How does a binder grip a surface where nonpolar patches lie between charges of both signs? That is the problem at this largely helical site on bacterial 6-carboxy-5,6,7,8-tetrahydropterin synthase, and the binder is a nanobody. Every structure and binding outcome here comes from computation, not measurement.

Target: MYELRVRAWFSAAHNLRQYRGKCEALHGHNYRVEVAVRGKELGAGGMLMDFGDLKAILRDILGNFDHRYLNEVPPFDVQEPSCENIARWISEEVQKRLPPGLKVFEVTVWESEDTASSFLAEP

Starting nanobody: QVQLVESGGGSVQAGGSLRLSCAASGSSISDYYNGWYRQAPGKQRELVAAIFRSGYALYADFVKGRFTISRDNAKNTVYLQMNSLKPEDTAVYYCKATDVDEEDYFGLYLYWGQGTQVTVSS

Predicted complex (target, then binder):
């Protein structure tokens, strides 16, 4: 079993609609996102897949949110744009774009230096 | 820096075909992750098809079987062959190149064409 990891960033604003506190007001974050992909078989060049292709998949997905107000961007126009929900959504979107035999294992979204949420795929 | 110019859009009746072209300049298109996106009025821009640097092709569920993405490195061009067009395919189609050479900054390496209109009438 092998694993690839890539990282990318996006900047966005949000607020949580059903929560009282600081997060109820509009906030901006520089999100760091890390995606871990696993597979059993190596292909060309002894790689699971090209790191550049995996990074580009992630950058394409994050481009939908970058410099946006997340509460206006589907699915976060109806779902709360929490780190937990963002991580799960990124995991699902990356999985749709992977070649056969590759699985998203984990997506981690850092909303600050000190705080992150991860979505972990079940075995 | 890569510059992208789409062509081949136009009007066609349902069931017809169009071939979109995305001509690149400034860099070799083979060094990029390339894709076609579309945006209908009042809707979000959505992925139609992508071609990996490795040559693997990816298609959105709604277009699988009708469209084919390809790349001609000698002409520095990415194509989208669209067959069996439906009125729902009416949109502006955008070519995109994603630079994969990296650094730790925000992803400012997305290059878009200006778009080409596709209109499918019933």
């Amino acid at each position: 079993m092998y694993e690839l990891r890539v990282r990318a960033w996006f900047s966005a604003a949000h607020n949580l609609r059903q929560y009282r506190g600081k997060c109820e007001a509009l906030h901006g974050h520089n999100y760091r996102v890390e995606v871990a992909v696993r597979g059993k078989e190596l292909g060309a060049g002894g790689m699971l897949m090209d790191f550049g292709d995996l990074k580009a998949i992630l950058r394409d997905i994050l481009g939908n949110f970058d410099h946006r107000y997340l509460n206006e961007v589907p699915p976060f126009d109806v779902q709360e744009p929490s780190c937990e929900n963002i991580a799960r959504w990124i995991s699902e979107e990356v999985q749709k774009r992977l070649p056969p035999g590759l699985k998203v294992f984990e997506v981690t979204v850092w909303e600050s230096e000190d705080t992150a949420s991860s979505f972990l795929a079940e075995p | 820096q890569v510059q992208l110019v789409e062509s081949g859009g136009g009007s066609v009746q349902a069931g017809g075909s169009l071939r979109l072209s995305c001509a690149a300049s400034g860099s070799s298109i083979s060094d990029y992750y390339n894709g076609w996106y579309r945006q209908a009025p009042g809707k979000q821009r959505e992925l139609v098809a992508a071609i990996f640097r490795s040559g693997y092709a990816l298609y959105a569920d709604f277009v699988k079987g009708r469209f084919t993405i390809s790349r001609d490195n000698a002409k520095n061009t990415v194509y989208l062959q669209m067959n069996s067009l439906k009125p729902e395919d009416t949109a502006v189609y955008y070519c995109k190149a994603t630079d994969v050479d990296e650094e730790d900054y925000f992803g400012l390496y997305l290059y878009w064409g200006q778009g080409t209109q596709v209109t499918v009438s019933s």

Numbering runs sequentially along each chain, without an antibody scheme. Substitutions are always in the nanobody, and each design is compared with the baseline, the best design up to that point.

## Design 1: position 100

Relative to the starting baseline, p.Val100Met in CDR3 makes the nanobody a poorer predicted binder. Methionine meets the same target residues as valine, Gly52 and Ala56, while binder Thr98 loses its hydrogen bond to target Asp60. The longer chain may crowd this shallow stretch of helix. Val100 stays.

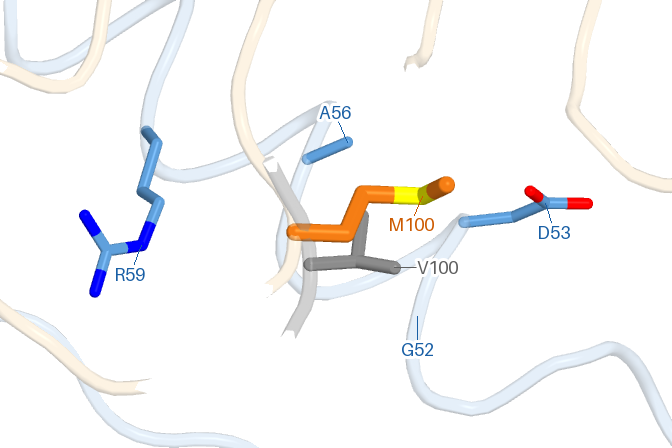
Close-up of p.Val100Met with target Gly52, Asp53, Ala56 and Arg59 (old side chain gray, new orange, target blue). Only one of the repeated predictions is pictured each time, with dashes for its possible hydrogen bonds; the text goes by what most predictions agree on, which may be fewer bonds.

## Design 2: position 58

Next to the baseline, the CDR2 variant p.Leu58Tyr is predicted to bind better. Leucine reaches only target Arg97, whereas tyrosine also lies against target Lys96. A broad ring plausibly suits the long aliphatic stems of these basic residues. This design becomes the baseline.

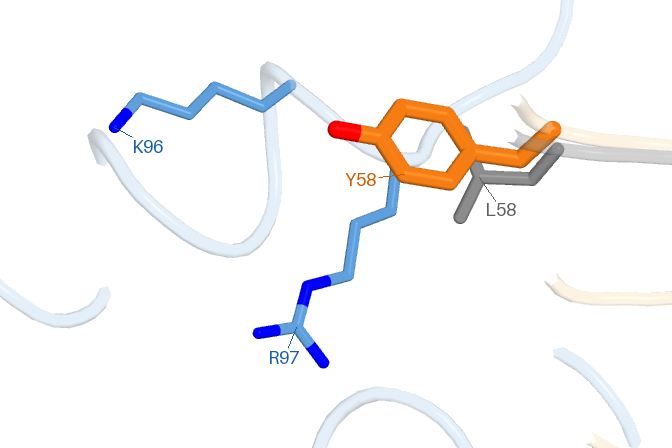
p.Leu58Tyr beside target Lys96 and Arg97.

## Design 3: position 98

In CDR3, p.Thr98Ile likely favors complex formation. The baseline's threonine rests on target Ala56 alone; isoleucine extends to Arg59 and Asp60, although binder Lys96 loses its packing against Asp60. Isoleucine keeps threonine's β-branch and adds nonpolar bulk, which probably covers the helix better. Ile98 is carried forward.

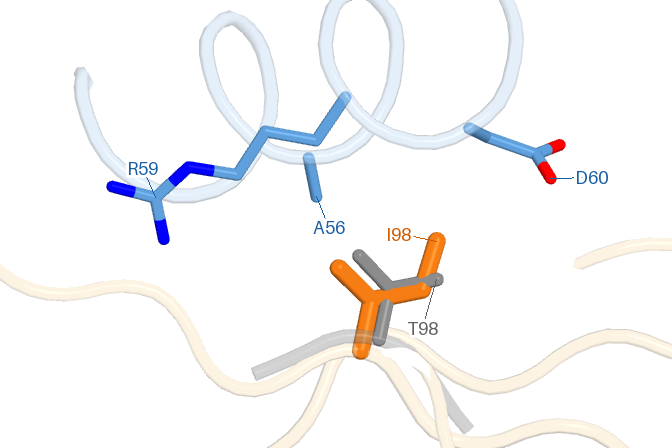
p.Thr98Ile with target Ala56, Arg59 and Asp60.

## Design 4: position 58

If p.Tyr58Arg is introduced, binding is expected to weaken sharply. Arginine still touches target Arg97, but trades packing against target Lys96 for a hydrogen bond to its backbone. Binder Leu47 also loses Arg97, and binder Arg53 its packing on Asp53. A positive charge is probably unwelcome between basic neighbors. Tyr58 stays.

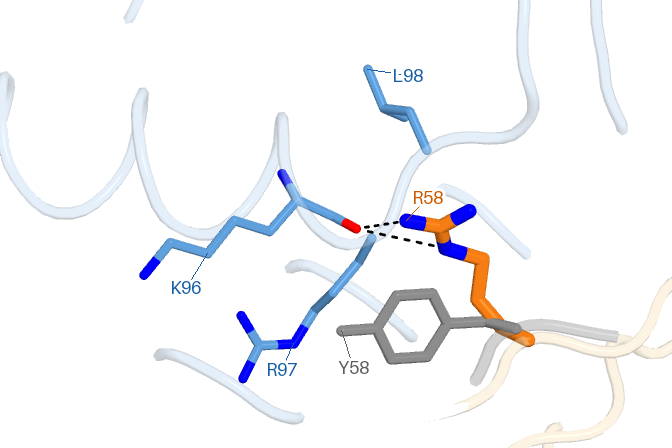
p.Tyr58Arg near target Lys96, Arg97 and Leu98.

## Design 5: positions 52, 53, 100 and 104

Together, p.Phe52Arg, p.Arg53Tyr, p.Val100Asn and p.Asp104Trp make a far poorer predicted binder. The model cannot place this variant reliably, so its contacts are unknown. It gives up Phe52, which covers target Met49, Asp53, Ile57 and Pro99, and Arg53, which forms a salt bridge with target Asp50. No single substitution can be blamed, and none is kept.

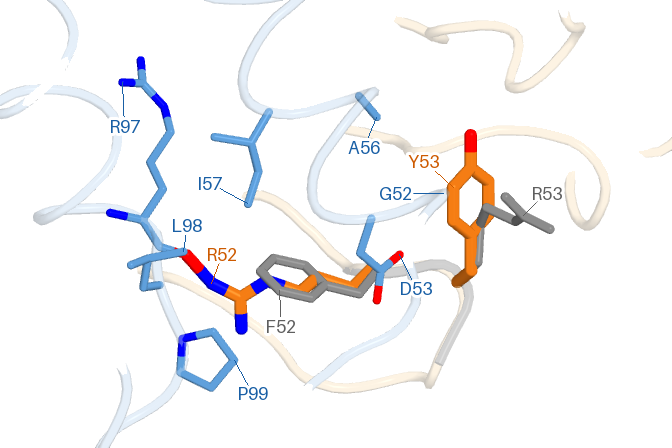
p.Phe52Arg and p.Arg53Tyr with target residues including Asp53, Ile57 and Pro99.

## Design 6: position 56

The CDR2 variant p.Tyr56Pro binds far worse than the baseline in the model. Tyrosine lies against target Pro99 and Pro100, a favorable pairing of rings, whereas proline finds no lasting contact. Binder Tyr33 loses Ile57, Phe52 loses Pro99, and Arg53 loses its backbone hydrogen bond to Asp53, suggesting a wider disturbance. Tyr56 stays.

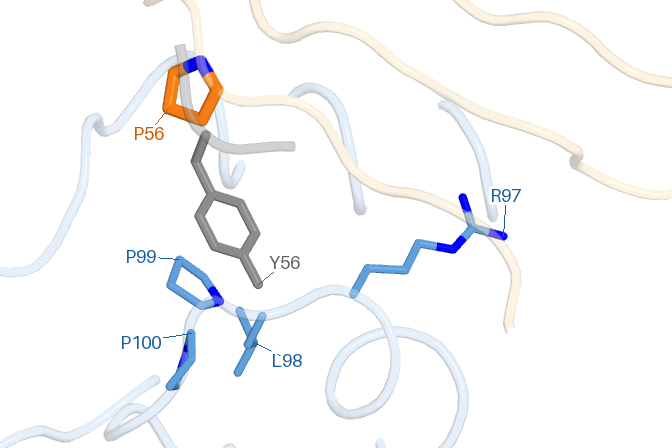
p.Tyr56Pro by the target stretch from Arg97 to Pro100.

## Design 7: positions 33, 52, 54 and 102

Combining p.Tyr33Asn, p.Phe52Tyr, p.Ser54His and p.Glu102Tyr likely disfavors complex formation strongly. Asn33 and His54 hydrogen-bond to target Asp53 and Asp50 respectively, and Tyr102 rests on Arg59. However, position 33 loses target Ile57, position 52 loses Met49 and Pro99, and Ser54's bonds to Asp53 disappear. The new contacts seem not to repay the lost nonpolar cover, and the baseline stands.

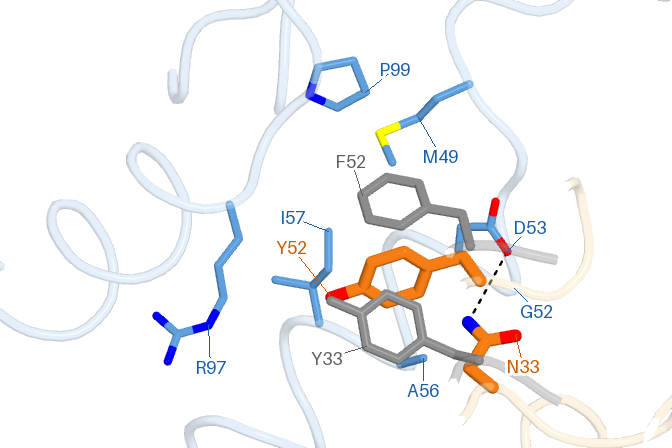
p.Phe52Tyr and p.Tyr33Asn with target residues including Met49, Asp53, Ile57 and Pro99.

## Design 8: position 98

With p.Ile98Leu, predicted binding weakens greatly. Leucine retains target Ala56 but misses Arg59 and Asp60. Binder Tyr56 gains target Leu98, while Tyr33, Gln44 and Leu47 lose Ile57, Pro74 and Arg97 respectively. Since leucine and isoleucine are isomers, the branch position appears to matter more than hydrophobicity alone. Ile98 stays.

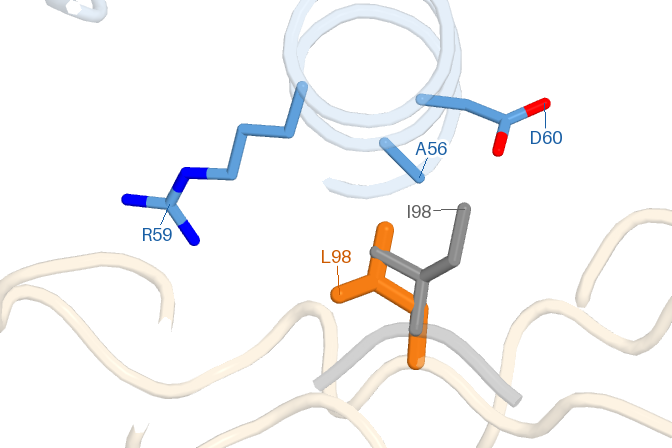
p.Ile98Leu with target Ala56, Arg59 and Asp60.

## Design 9: position 98

Relative to the baseline, p.Ile98Pro makes a much poorer predicted binder. Proline only grazes target Ala56. Although binder Leu108 gains Phe10, Asp99 loses its backbone hydrogen bond to Arg59, and Val100 leaves Gly52 and Ala56. The ring probably both lacks reach and distorts CDR3, and Ile98 is retained.

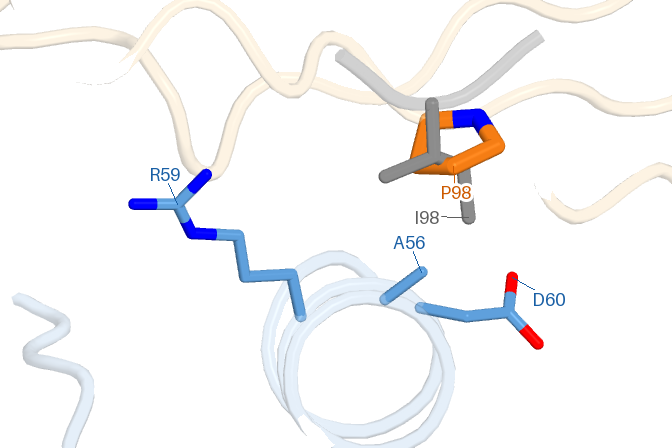
p.Ile98Pro with target Ala56, Arg59 and Asp60.

## Design 10: positions 52, 54, 99 and 110

The variant with p.Phe52Lys, p.Ser54Asn, p.Asp99Ser and p.Leu110Pro is predicted to bind far worse. Its placement is too uncertain to read contacts from. In the baseline, Ser54 bonds to target Asp53, and Asp99 and Leu110 engage Arg59. Putting a charge at Phe52's largely nonpolar patch may contribute, but that change is not isolated. The baseline stands.

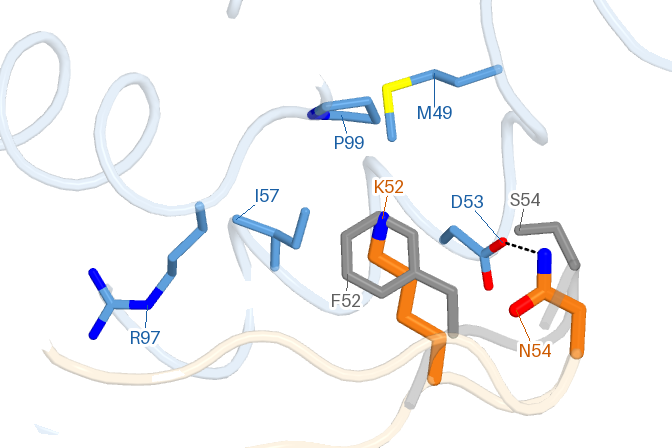
p.Phe52Lys and p.Ser54Asn with target residues including Met49, Asp53 and Ile57.

## Design 11: positions 33, 52, 53 and 56

Jointly, p.Tyr33Thr, p.Phe52Ile, p.Arg53Gln and p.Tyr56His likely disfavor complex formation by a wide margin. Thr33 misses target Ile57, Ile52 misses Met49 and Pro99, and Gln53 cannot keep the Asp50 salt bridge. His56 leaves target Pro100 but bonds to the backbone of Arg97 and Leu98, and binder Asp61 pairs with target Lys96. These gains apparently fail to offset the losses, so nothing is kept.

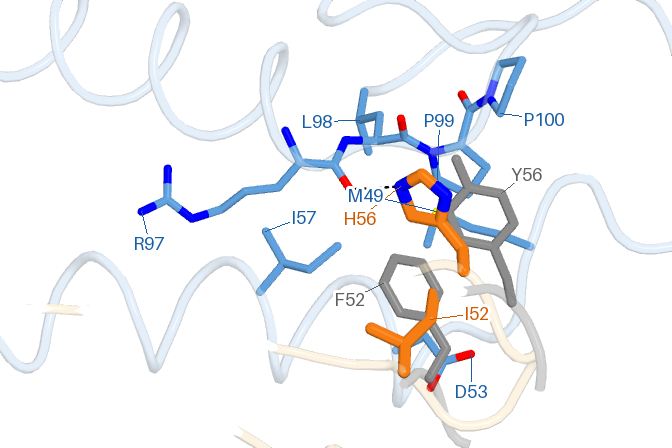
p.Phe52Ile and p.Tyr56His with target residues including Met49, Ile57, Pro99 and Pro100.

## Design 12: positions 34, 106, 108 and 110

If p.Asn34Ile, p.Phe106Val, p.Leu108Ile and p.Leu110Thr are introduced, binding is expected to improve. Where the baseline's Phe106 has no stable contact, Val106 forms a backbone-to-backbone hydrogen bond with target Trp9 and nestles against Phe10, Arg59, Leu62 and Asp66. Position 108 gives up Arg59, Leu62 and Asp66, position 110 gives up Arg59, and CDR1 position 34 has no lasting contact either way.

CDR3 seems to settle differently against the target strand, though no substitution can take sole credit. All four enter the baseline.

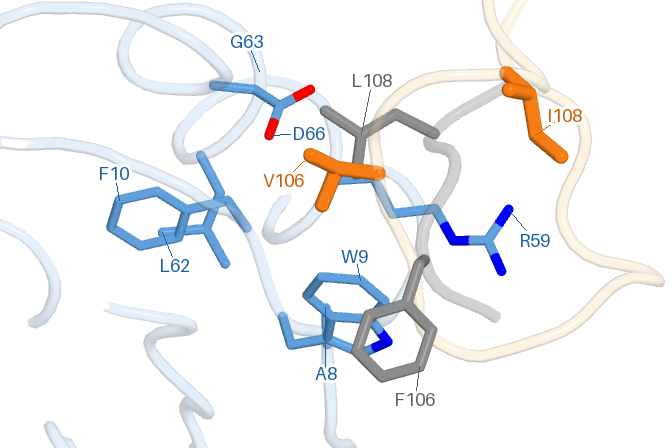
p.Phe106Val and p.Leu108Ile with target residues including Trp9, Phe10, Arg59 and Leu62, the old binder overlaid on the new pose.

## Design 13: position 109

In CDR3, p.Tyr109Gly gives an equivalent predicted binder. Either residue only brushes target Arg59, so the ring appears dispensable. Binder Val106 gains Gly63 and Ile108 a backbone hydrogen bond to Arg59, while Arg53 loses Gly52. The baseline keeps Tyr109.

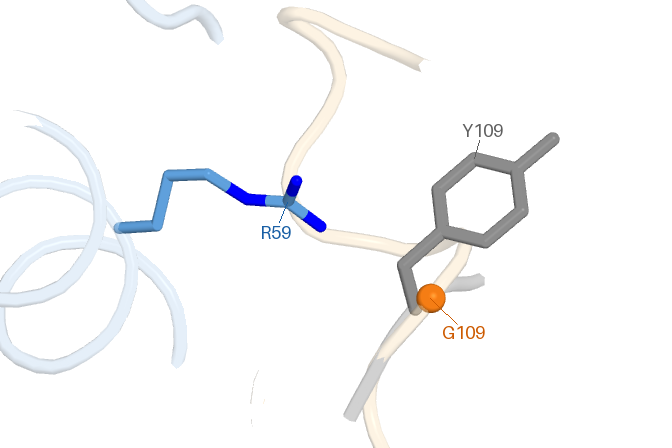
p.Tyr109Gly near target Arg59.

## Design 14: position 103

The CDR3 variant p.Glu103Asp binds about as well as the baseline in the model. Both residues make a backbone hydrogen bond with target Arg59, which probably explains why a shorter side chain of the same charge matters little. Glu103 stays.

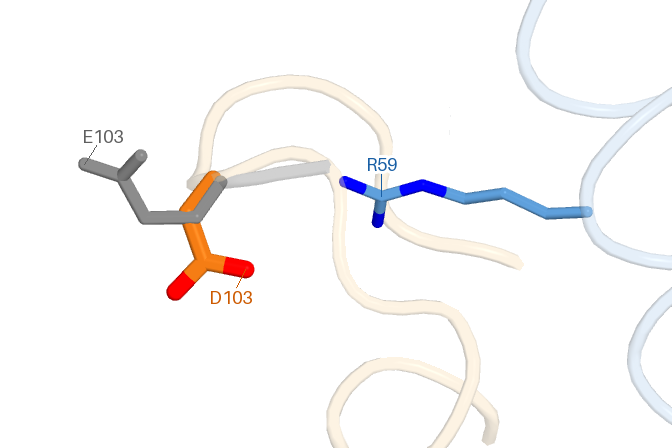
p.Glu103Asp near target Arg59.

## Design 15: position 100

The substitution p.Val100Pro likely leaves complex formation unaffected. Proline keeps target Gly52 and Ala56 and adds Lys55. Binder Tyr105 and Ile108 gain backbone hydrogen bonds to Arg59, and Val106 reaches Gly63, without a net predicted benefit. Compact proline seems to fit where methionine does less well. Val100 stays.

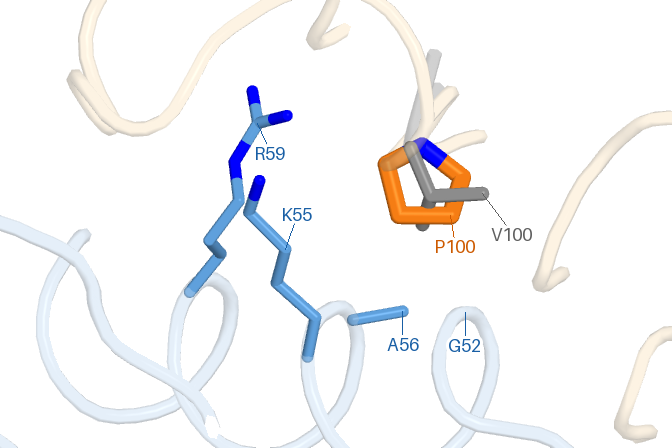
p.Val100Pro with target Gly52, Lys55, Ala56 and Arg59.

## What the target wants

Design 12 is the best overall, with a confidently modelled interface and far better predicted binding than the start. It carries p.Asn34Ile, p.Leu58Tyr, p.Thr98Ile, p.Phe106Val, p.Leu108Ile and p.Leu110Thr.

Final nanobody: QVQLVESGGGSVQAGGSLRLSCAASGSSISDYYIGWYRQAPGKQRELVAAIFRSGYAYYADFVKGRFTISRDNAKNTVYLQMNSLKPEDTAVYYCKAIDVDEEDYVGIYTYWGQGTQVTVSS

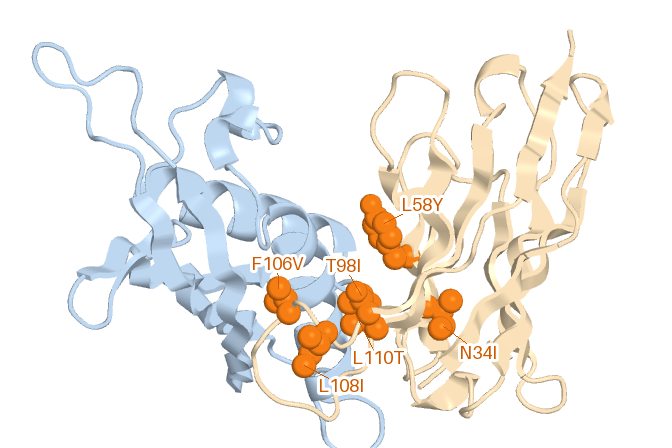
The whole final complex, target pale blue and binder pale orange, with side chains that differ from the start as orange spheres.

The predictions favor binder tyrosines at 56, against target Pro99 and Pro100, and at 58, across target Lys96 and Arg97. On the central helix, they favor β-branched isoleucine at binder position 98 and a compact residue at 100. They also support keeping binder Tyr33 and Phe52 over target Ile57, and Arg53 and Ser54 by target Asp50 and Asp53, though these are changed only in groups.

In the final model, binder Tyr37 and Lys96 make polar bonds to target Asp60, while Asp104 and Val106 pair with the backbone of target Trp9, and Tyr105 bonds to Asp66 and His67. Binder positions 103 and 109 tolerate the changes tried. The predictions argue against arginine at binder position 58, proline at 56 or 98, leucine at 98, methionine at 100, and trading aromatic cover for scattered hydrogen bonds.